# Fitting a nanobody to a bacterial SnoaL-like domain

How can a few loops satisfy a site that mixes oily side chains with hydroxyls, amides and charges? Covering hydrophobic surface tends to pay, but burying a polar group without a partner has a cost. Here that problem is posed by a bacterial SnoaL-like domain-containing protein. All structures and binding changes below are computational predictions, not observations.

Target: MLDAEKRALIERYVRAYNDFNVDAMLATLAPDIRFENYAGEQLTVDSDGIDAFRRLAEQAAAHFRQREQRLLSVSIGPKAALTRVAYRGVLAGPSGDYRSGTVIELEGTTEFTFASGLIAKIVDCS

Starting nanobody: QVQLQESGGGLVQAGGSLRLSCAASGRTFDINLMGWFRQAPGKEREFVAAILWNSGRTKYVDSVKGRFTISRDNSKNTVYLEMNSLKPEDTAVYYCGAVTIFGFGYSPKVVYDYWGQGTQVTVSS

Modelled complex:
């Protein structure tokens, strides 16, 4: 894949995420997509395959009434791309100690790996 | 909402074994990660072990590696902690915790948003 194609694919994925458009997110992903989320060094969520990713994406979307990944930088390498993201989310309901309407703001990174013209692995770190 | 109920605690001699269970109910499809923590009198609650709900990948605190095993039964929405070669310093109230607030699209930190009531484990010398 060309660097411009990798960038365009990432931008489609992020736009779909921000639009709460799970189908459009999945359209950027390989059928064997791997997903991992780290909070610091703790792996908190993973999935393997497009069906598991869809379930996770729908679950995650339901927790927010507003959400946004804003790309701060995109660094394209030979096998992977690394993004820095300003994240803002507003919770749709309470969960544990968090109240409905709680605003979550942070900066994070995402590593994207590509195969066959699609995103093959996503690793979110915050 | 998610509800968690621990069971299986008790009194055991050093070198012995116990199996703790944590049954989850309610919106269990929201669970991403389950963990065991423990709190001895006068100490802060400490991490013991965690298991990813979907993949079954595990993590342990160093002091229990090789002695404790965390596992899950998806059909029963239950997580287990098999504790072998128990030592007096393992004496604590053991808590089960669940993470349901996404990790998808960034989380500010690991937040166990649901907890059980705890089960006492006492290891006598």
């Amino acid at each position: 894949m060309l660097d411009a194609e990798k960038r365009a694919l990432i931008e489609r994925y992020v736009r779909a995420y921000n639009d709460f458009n799970v189908d459009a997110m999945l359209a950027t992903l390989a059928p064997d997509i791997r997903f991992e989320n780290y909070a610091g060094e703790q792996l908190t969520v993973d999935s393997d395959g497009i069906d598991a990713f869809r379930r996770l994406a729908e679950q995650a979307a339901a927790h927010f009434r507003q959400r946004e990944q804003r790309l701060l930088s995109v660094s394209i390498g030979p096998k992977a791309a690394l993004t820095r993201v300003a994240y803002r989310g507003v919770l749709a309901g309470p969960s544990g100690d968090y109240r409905s309407g709680t605003v979550i703001e942070l900066e994070g990174t995402t590593e994207f790996t590509f195969a066959s013209g699609l995103i093959a692995k996503i690793v979110d770190c915050s | 909402q998610v509800q968690l109920q621990e069971s299986g605690g008790g009194l055991v001699q050093a070198g012995g074994s116990l199996r703790l269970s944590c049954a989850a109910s309610g919106r269990t499809f929201d669970i991403n990660l389950m963990g065991w923590f423990r709190q001895a009198p006068g100490k802060e609650r400490e991490f013991v072990a965690a298991i990813l709900w979907n993949s079954g990948r595990t993590k342990y605190v160093d002091s229990v590696k090789g002695r404790f095993t965390i596992s899950r039964d998806n059909s029963k929405n239950t997580v287990y902690l098999e504790m072998n070669s128990l030592k007096p310093e393992d004496t604590a109230v053991y808590y089960c915790g669940a993470v349901t607030i996404f990790g998808f699209g960034y989380s500010p930190k690991v937040v166990y948003d649901y907890w059980g009531q705890g089960t006492q484990v006492t290891v006598s010398s």

Numbering runs sequentially along each chain, not by an antibody scheme. Replacements are always in the nanobody, and each design is built on and compared with the best so far, the working design.

1. The first design combines S55N, I101V and F104Y. Ser55 hydrogen-bonds to target Asp46, Ile101 rests against target Ser95 and Tyr98, and Phe104 occupies a hydrophobic pocket including target Met25, Phe35, Phe53 and Leu56. The design ranks lower. Asn55 keeps its bond, but Val101 makes only glancing contact and Tyr104 brings a hydroxyl into oily surroundings. Either could be the cost.

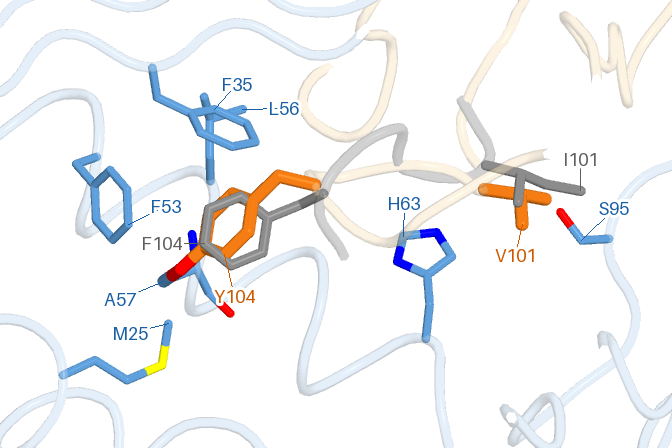
F104Y and I101V near target Phe35, Phe53, Leu56 and Ser95, with old side chains gray, new ones orange and target residues blue. Only one of the repeated predictions is pictured each time, with dashes for its possible hydrogen bonds; a bond that most other predictions lack is treated as absent in the text.

2. Next come D30G, L33M and Y106L. Asp30's backbone bonds to target Gln59, Leu33 skims target Gln42 to Thr44, and Tyr106 lies across the target's sheet, hydrogen-bonding to Thr110. The result is a poorer predicted binder. Met33 meets target Thr44, but Gly30 loses the bond and the new leucine retains only target Tyr87 and Leu106, probably leaving polar neighbors unserved.

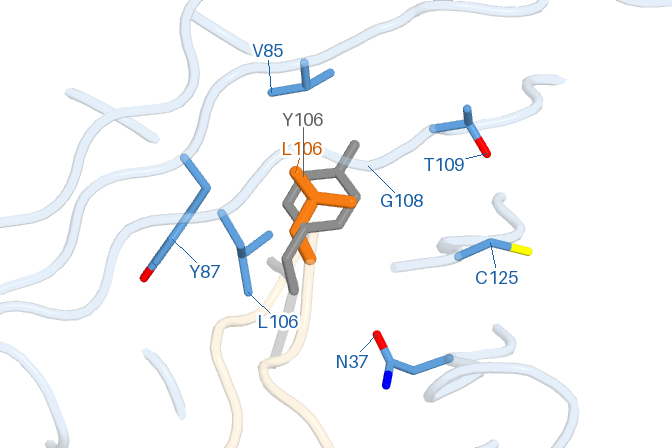
Y106L beside target Val85, Tyr87 and Leu106.

3. N32I, G105I and D113Q replace residues that hydrogen-bond to target Gln59 (Asn32) and Ser95 (Asp113), plus a glycine that grazes target Tyr17 and Tyr87. The calculation disfavors the set. Ile105 now touches target Tyr17, but both bonds vanish, and plain contact seems not to compensate.

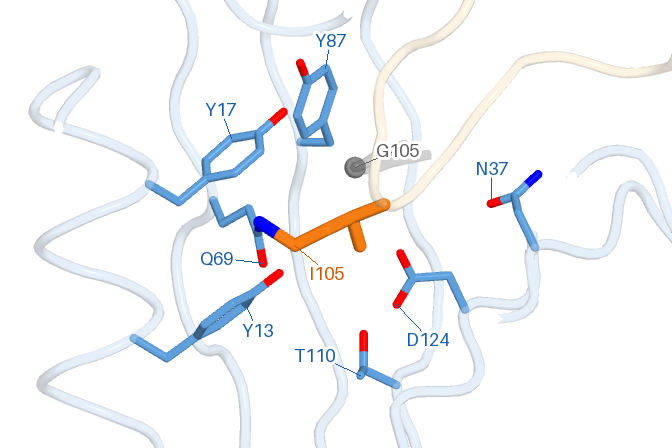
G105I near target Tyr17, Gln69 and Tyr87.

4. L33F, K59D and F104Y alter the pocket phenylalanine and two peripheral residues, Leu33 near target Thr44 and Lys59 near target Glu41 and Gln42. This design ranks far worse. Its placement on the target is too uncertain for contacts to explain why.

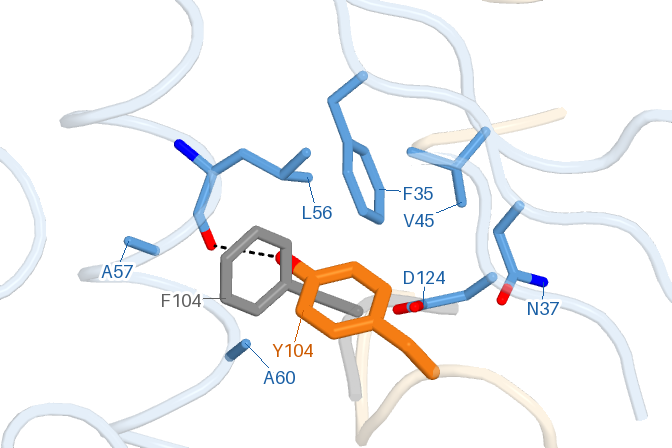
F104Y with target Phe35, Leu56 and Ala57.

5. G105D alone adds a carboxylate where glycine only brushes target Tyr17, Gln69, Tyr87 and Asp124. It is predicted to bind better and becomes the working design. Asp105 hydrogen-bonds to target Tyr17 and lies against Phe64. Giving that hydroxyl an acceptor, which isoleucine could not do, apparently outweighs lost bonds to target Gln59 and Ser95.

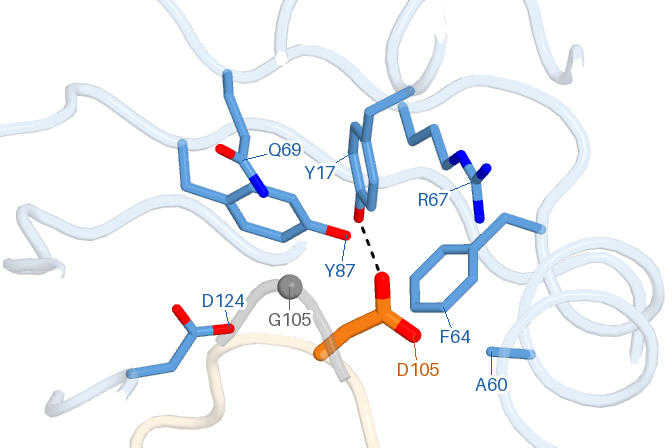
G105D among target Tyr17, Phe64 and Arg67.

6. In D30T, R57G and S107E, the outgoing Asp30 is loosely near target Gln59, Arg57 forms salt bridges with target Glu36 and Asp46, and Ser107's backbone bonds to target Ser126. The design ranks much lower. Thr30 and Glu107 both make backbone bonds, while Gly57 has no lasting contact, so the missing salt bridges are the likeliest cause.

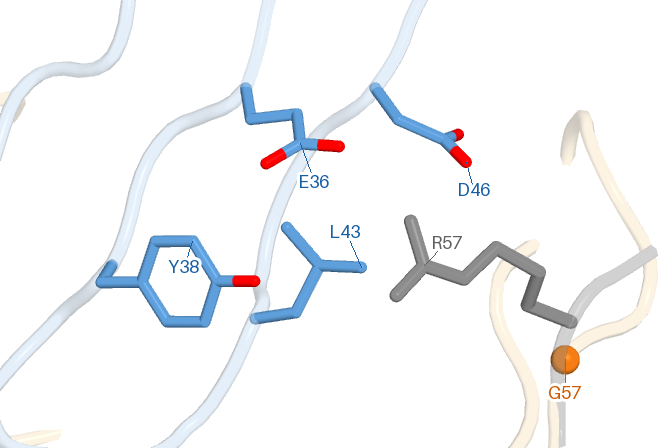
R57G opposite target Glu36 and Asp46.

7. Y106D, K109F and V111L change the tyrosine on the target's sheet and two residues touching target Tyr98. The calculation strongly disfavors them. The nanobody shifts, Phe109 meeting target Leu106 and Leu111 meeting target Thr44. Asp106 holds only target Gln69; it may be too short, and repelled by target Asp124.

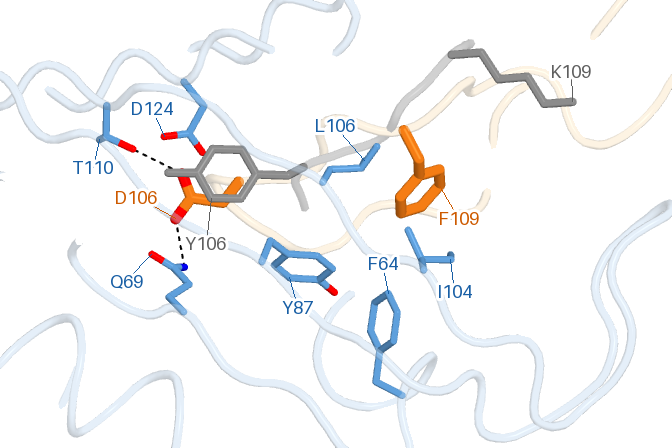
Y106D and K109F near target Gln69, Leu106 and Asp124.

8. G103K puts a long side chain on a glycine whose backbone bonds to target Asn37 and Thr44. Predicted binding is far worse. Lys103 loses those bonds and lies against target Tyr98 instead, suggesting that the original arrangement has no room for it.

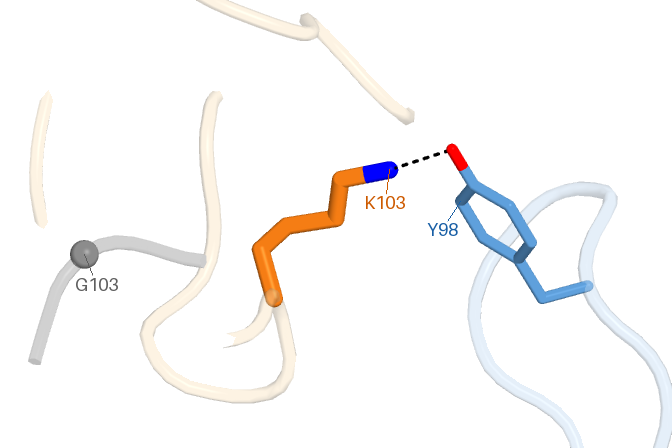
G103K and target Tyr98, with the old binder overlaid on the new pose.

9. F104L, Y106R and P108E replace the pocket phenylalanine, the sheet tyrosine and a proline touching target Leu106. This design ranks higher, and all three are carried forward. Leu104 stays in the pocket, and Glu108 bonds backbone to backbone with target Gly40. Arg106 forms a salt bridge with target Asp124 and hydrogen bonds to Gln69, Thr110, Ser126 and nearby backbone. That network looks valuable, though this design cannot divide the credit.

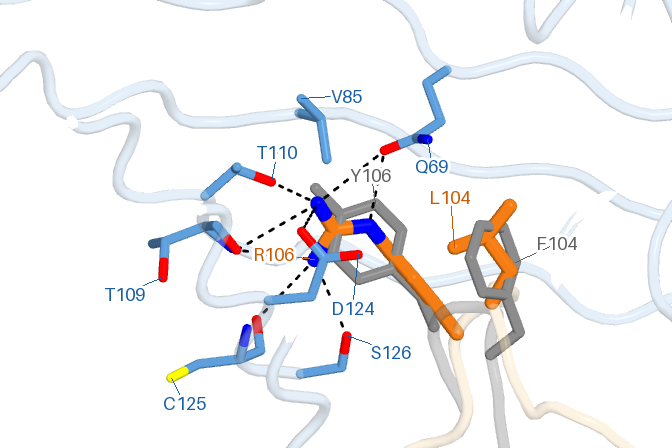
Y106R and F104L, with target Gln69, Thr110, Asp124 and Ser126.

10. D30N, L104V and Y112W follow. Asp30's backbone again bonds to target Gln59, Leu104 sits in the pocket, and Tyr112 grazes target Gln42. The combination is a much poorer predicted binder. Asn30 trades its bond for contact with target His63, and Trp112 finds no stable partner. Val104 touches the same residues as leucine, so any loss of pocket filling is conjecture.

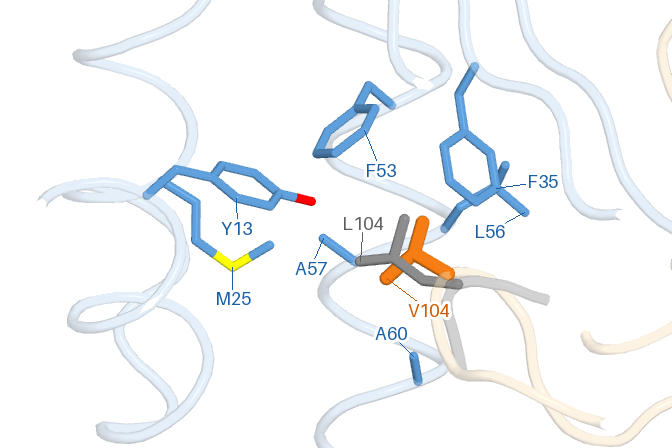
L104V facing target Phe35, Phe53, Leu56 and Ala57.

11. G103Y installs a ring at the glycine whose backbone still bonds to target Asn37. It ranks far lower. Tyr103 reaches target Ala60 and Phe64, but the Asn37 bond goes, as do bonds to target Arg55 and Gln59. As with lysine, bulk here seems to displace the loop.

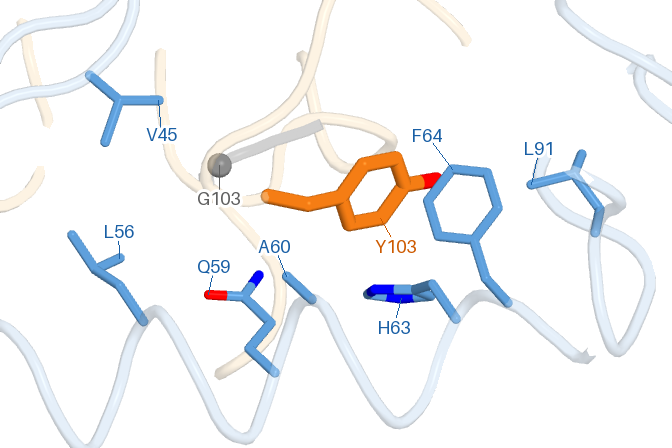
G103Y near target Ala60 and Phe64.

12. R106P exchanges the arginine paired with target Asp124 for proline. The design is predicted to bind much worse. Pro106 touches only target Tyr87 and Leu106, and neighboring backbone bonds to target Asn37 and Gly40 disappear. Proline cannot donate hydrogen bonds and probably also distorts the loop.

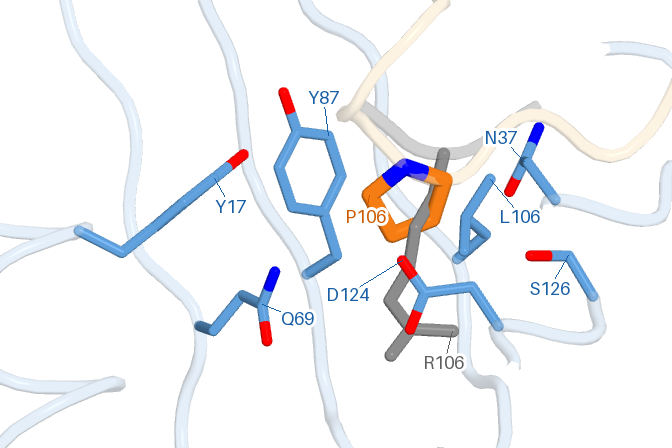
R106P among target Tyr87, Leu106 and Asp124.

13. T100V and D105E arrive together. Thr100's backbone bonds to target Gln59, while Asp105 now engages target Tyr17, Asn37, Phe64 and, through a salt bridge, Arg67. The calculation favors the pair, which enters the working design. Val100 makes no consistent contact. Glu105 keeps aspartate's partners and adds a hydrogen bond to target Tyr87, so its longer reach is the plausible, though not isolated, benefit.

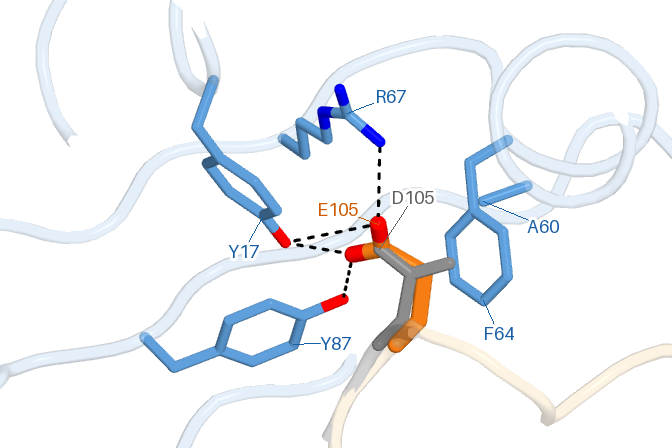
D105E between target Tyr17, Arg67 and Tyr87.

14. D30N and E105R change an aspartate just grazing target Gln59 and the glutamate held by target Tyr17, Arg67 and Tyr87. The design ranks far worse. Asn30 gains a bond to target Gln59, but Arg105 turns toward target Ser95 and Tyr98. A cation presumably cannot settle beside target Arg67.

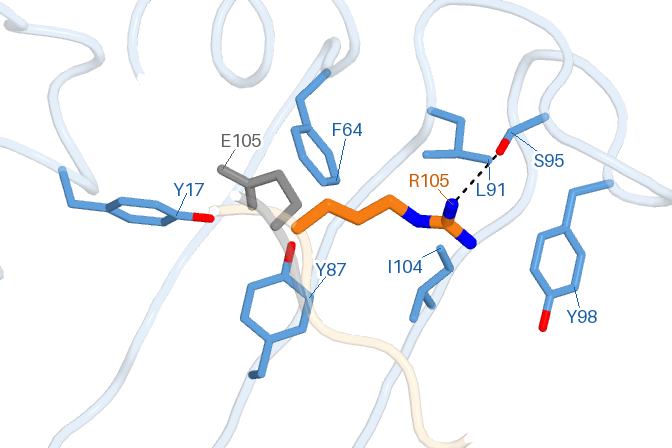
E105R with target Tyr17, Tyr87, Ser95 and Tyr98.

15. R106Y restores the starting tyrosine in place of the arginine bonded to target Asp124 and its neighbors. This is a far poorer predicted binder. Tyr106 covers the sheet and bonds to target Thr110, but the salt bridge is gone and Glu105 loses its bond to target Tyr87. In this loop, charge and hydrogen-bond donors appear to matter more than aromatic surface.

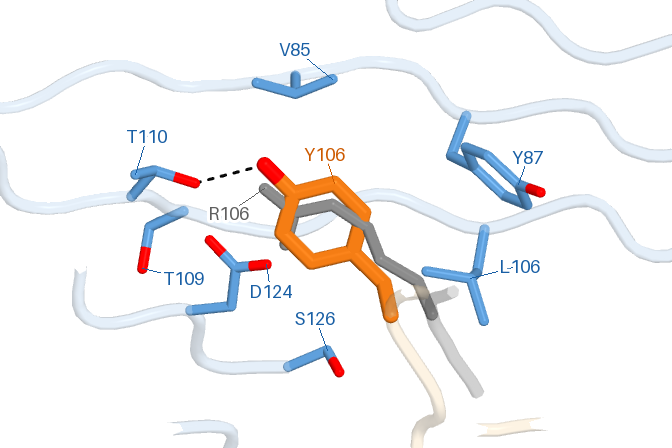
R106Y near target Thr110, Asp124 and Ser126.

16. L33F alone enlarges the leucine skimming target Gln42, Leu43 and Thr44. It ranks lower. Phe33 leans on target Gln42 and Thr44, while nanobody Lys59 loses contact with Gln42. The ring may crowd this edge, but the contacts do not settle it.

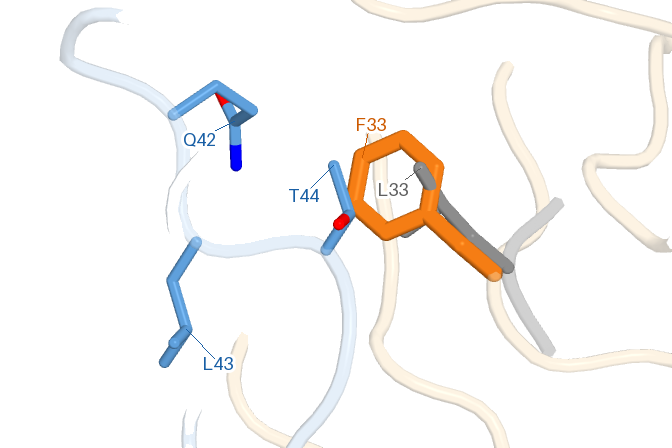
L33F beside target Gln42, Leu43 and Thr44.

The best overall is design 13, which differs from the start by T100V, F104L, G105E, Y106R and P108E. It ranks far better than the starting nanobody, with a confidently modelled interface.

Final nanobody: QVQLQESGGGLVQAGGSLRLSCAASGRTFDINLMGWFRQAPGKEREFVAAILWNSGRTKYVDSVKGRFTISRDNSKNTVYLEMNSLKPEDTAVYYCGAVVIFGLERSEKVVYDYWGQGTQVTVSS

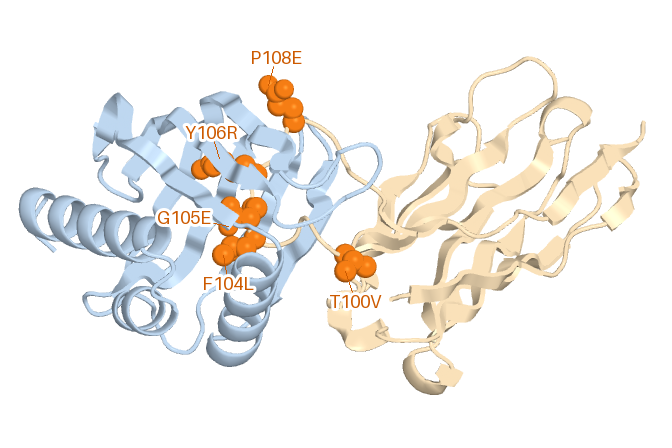
The final complex, with the target pale blue, the nanobody pale orange and side chains that differ from the start as orange spheres.

What does this target want? The predictions favor an interface carried by nanobody positions 103 to 106 in CDR3. Glycine at 103 lets the backbone reach target Asn37. A sizable hydrophobe at 104, leucine in the best design, fits against target Phe35, Phe53 and Leu56. An acid at 105, probably best as glutamate, serves target Tyr17, Arg67 and Tyr87, and arginine at 106 answers target Asp124 and its polar neighbors. In support, nanobody Phe102 covers target Phe64, Leu91 and Tyr98, while Arg57 in CDR2 pairs with target Glu36 and Asp46.

The calculations argue against bulk at 103, phenylalanine at 33, and proline or tyrosine in place of Arg106. On weaker evidence, from combined replacements, they also disfavor tyrosine or valine at 104, isoleucine or arginine at 105, leucine or aspartate at 106, and removing Arg57.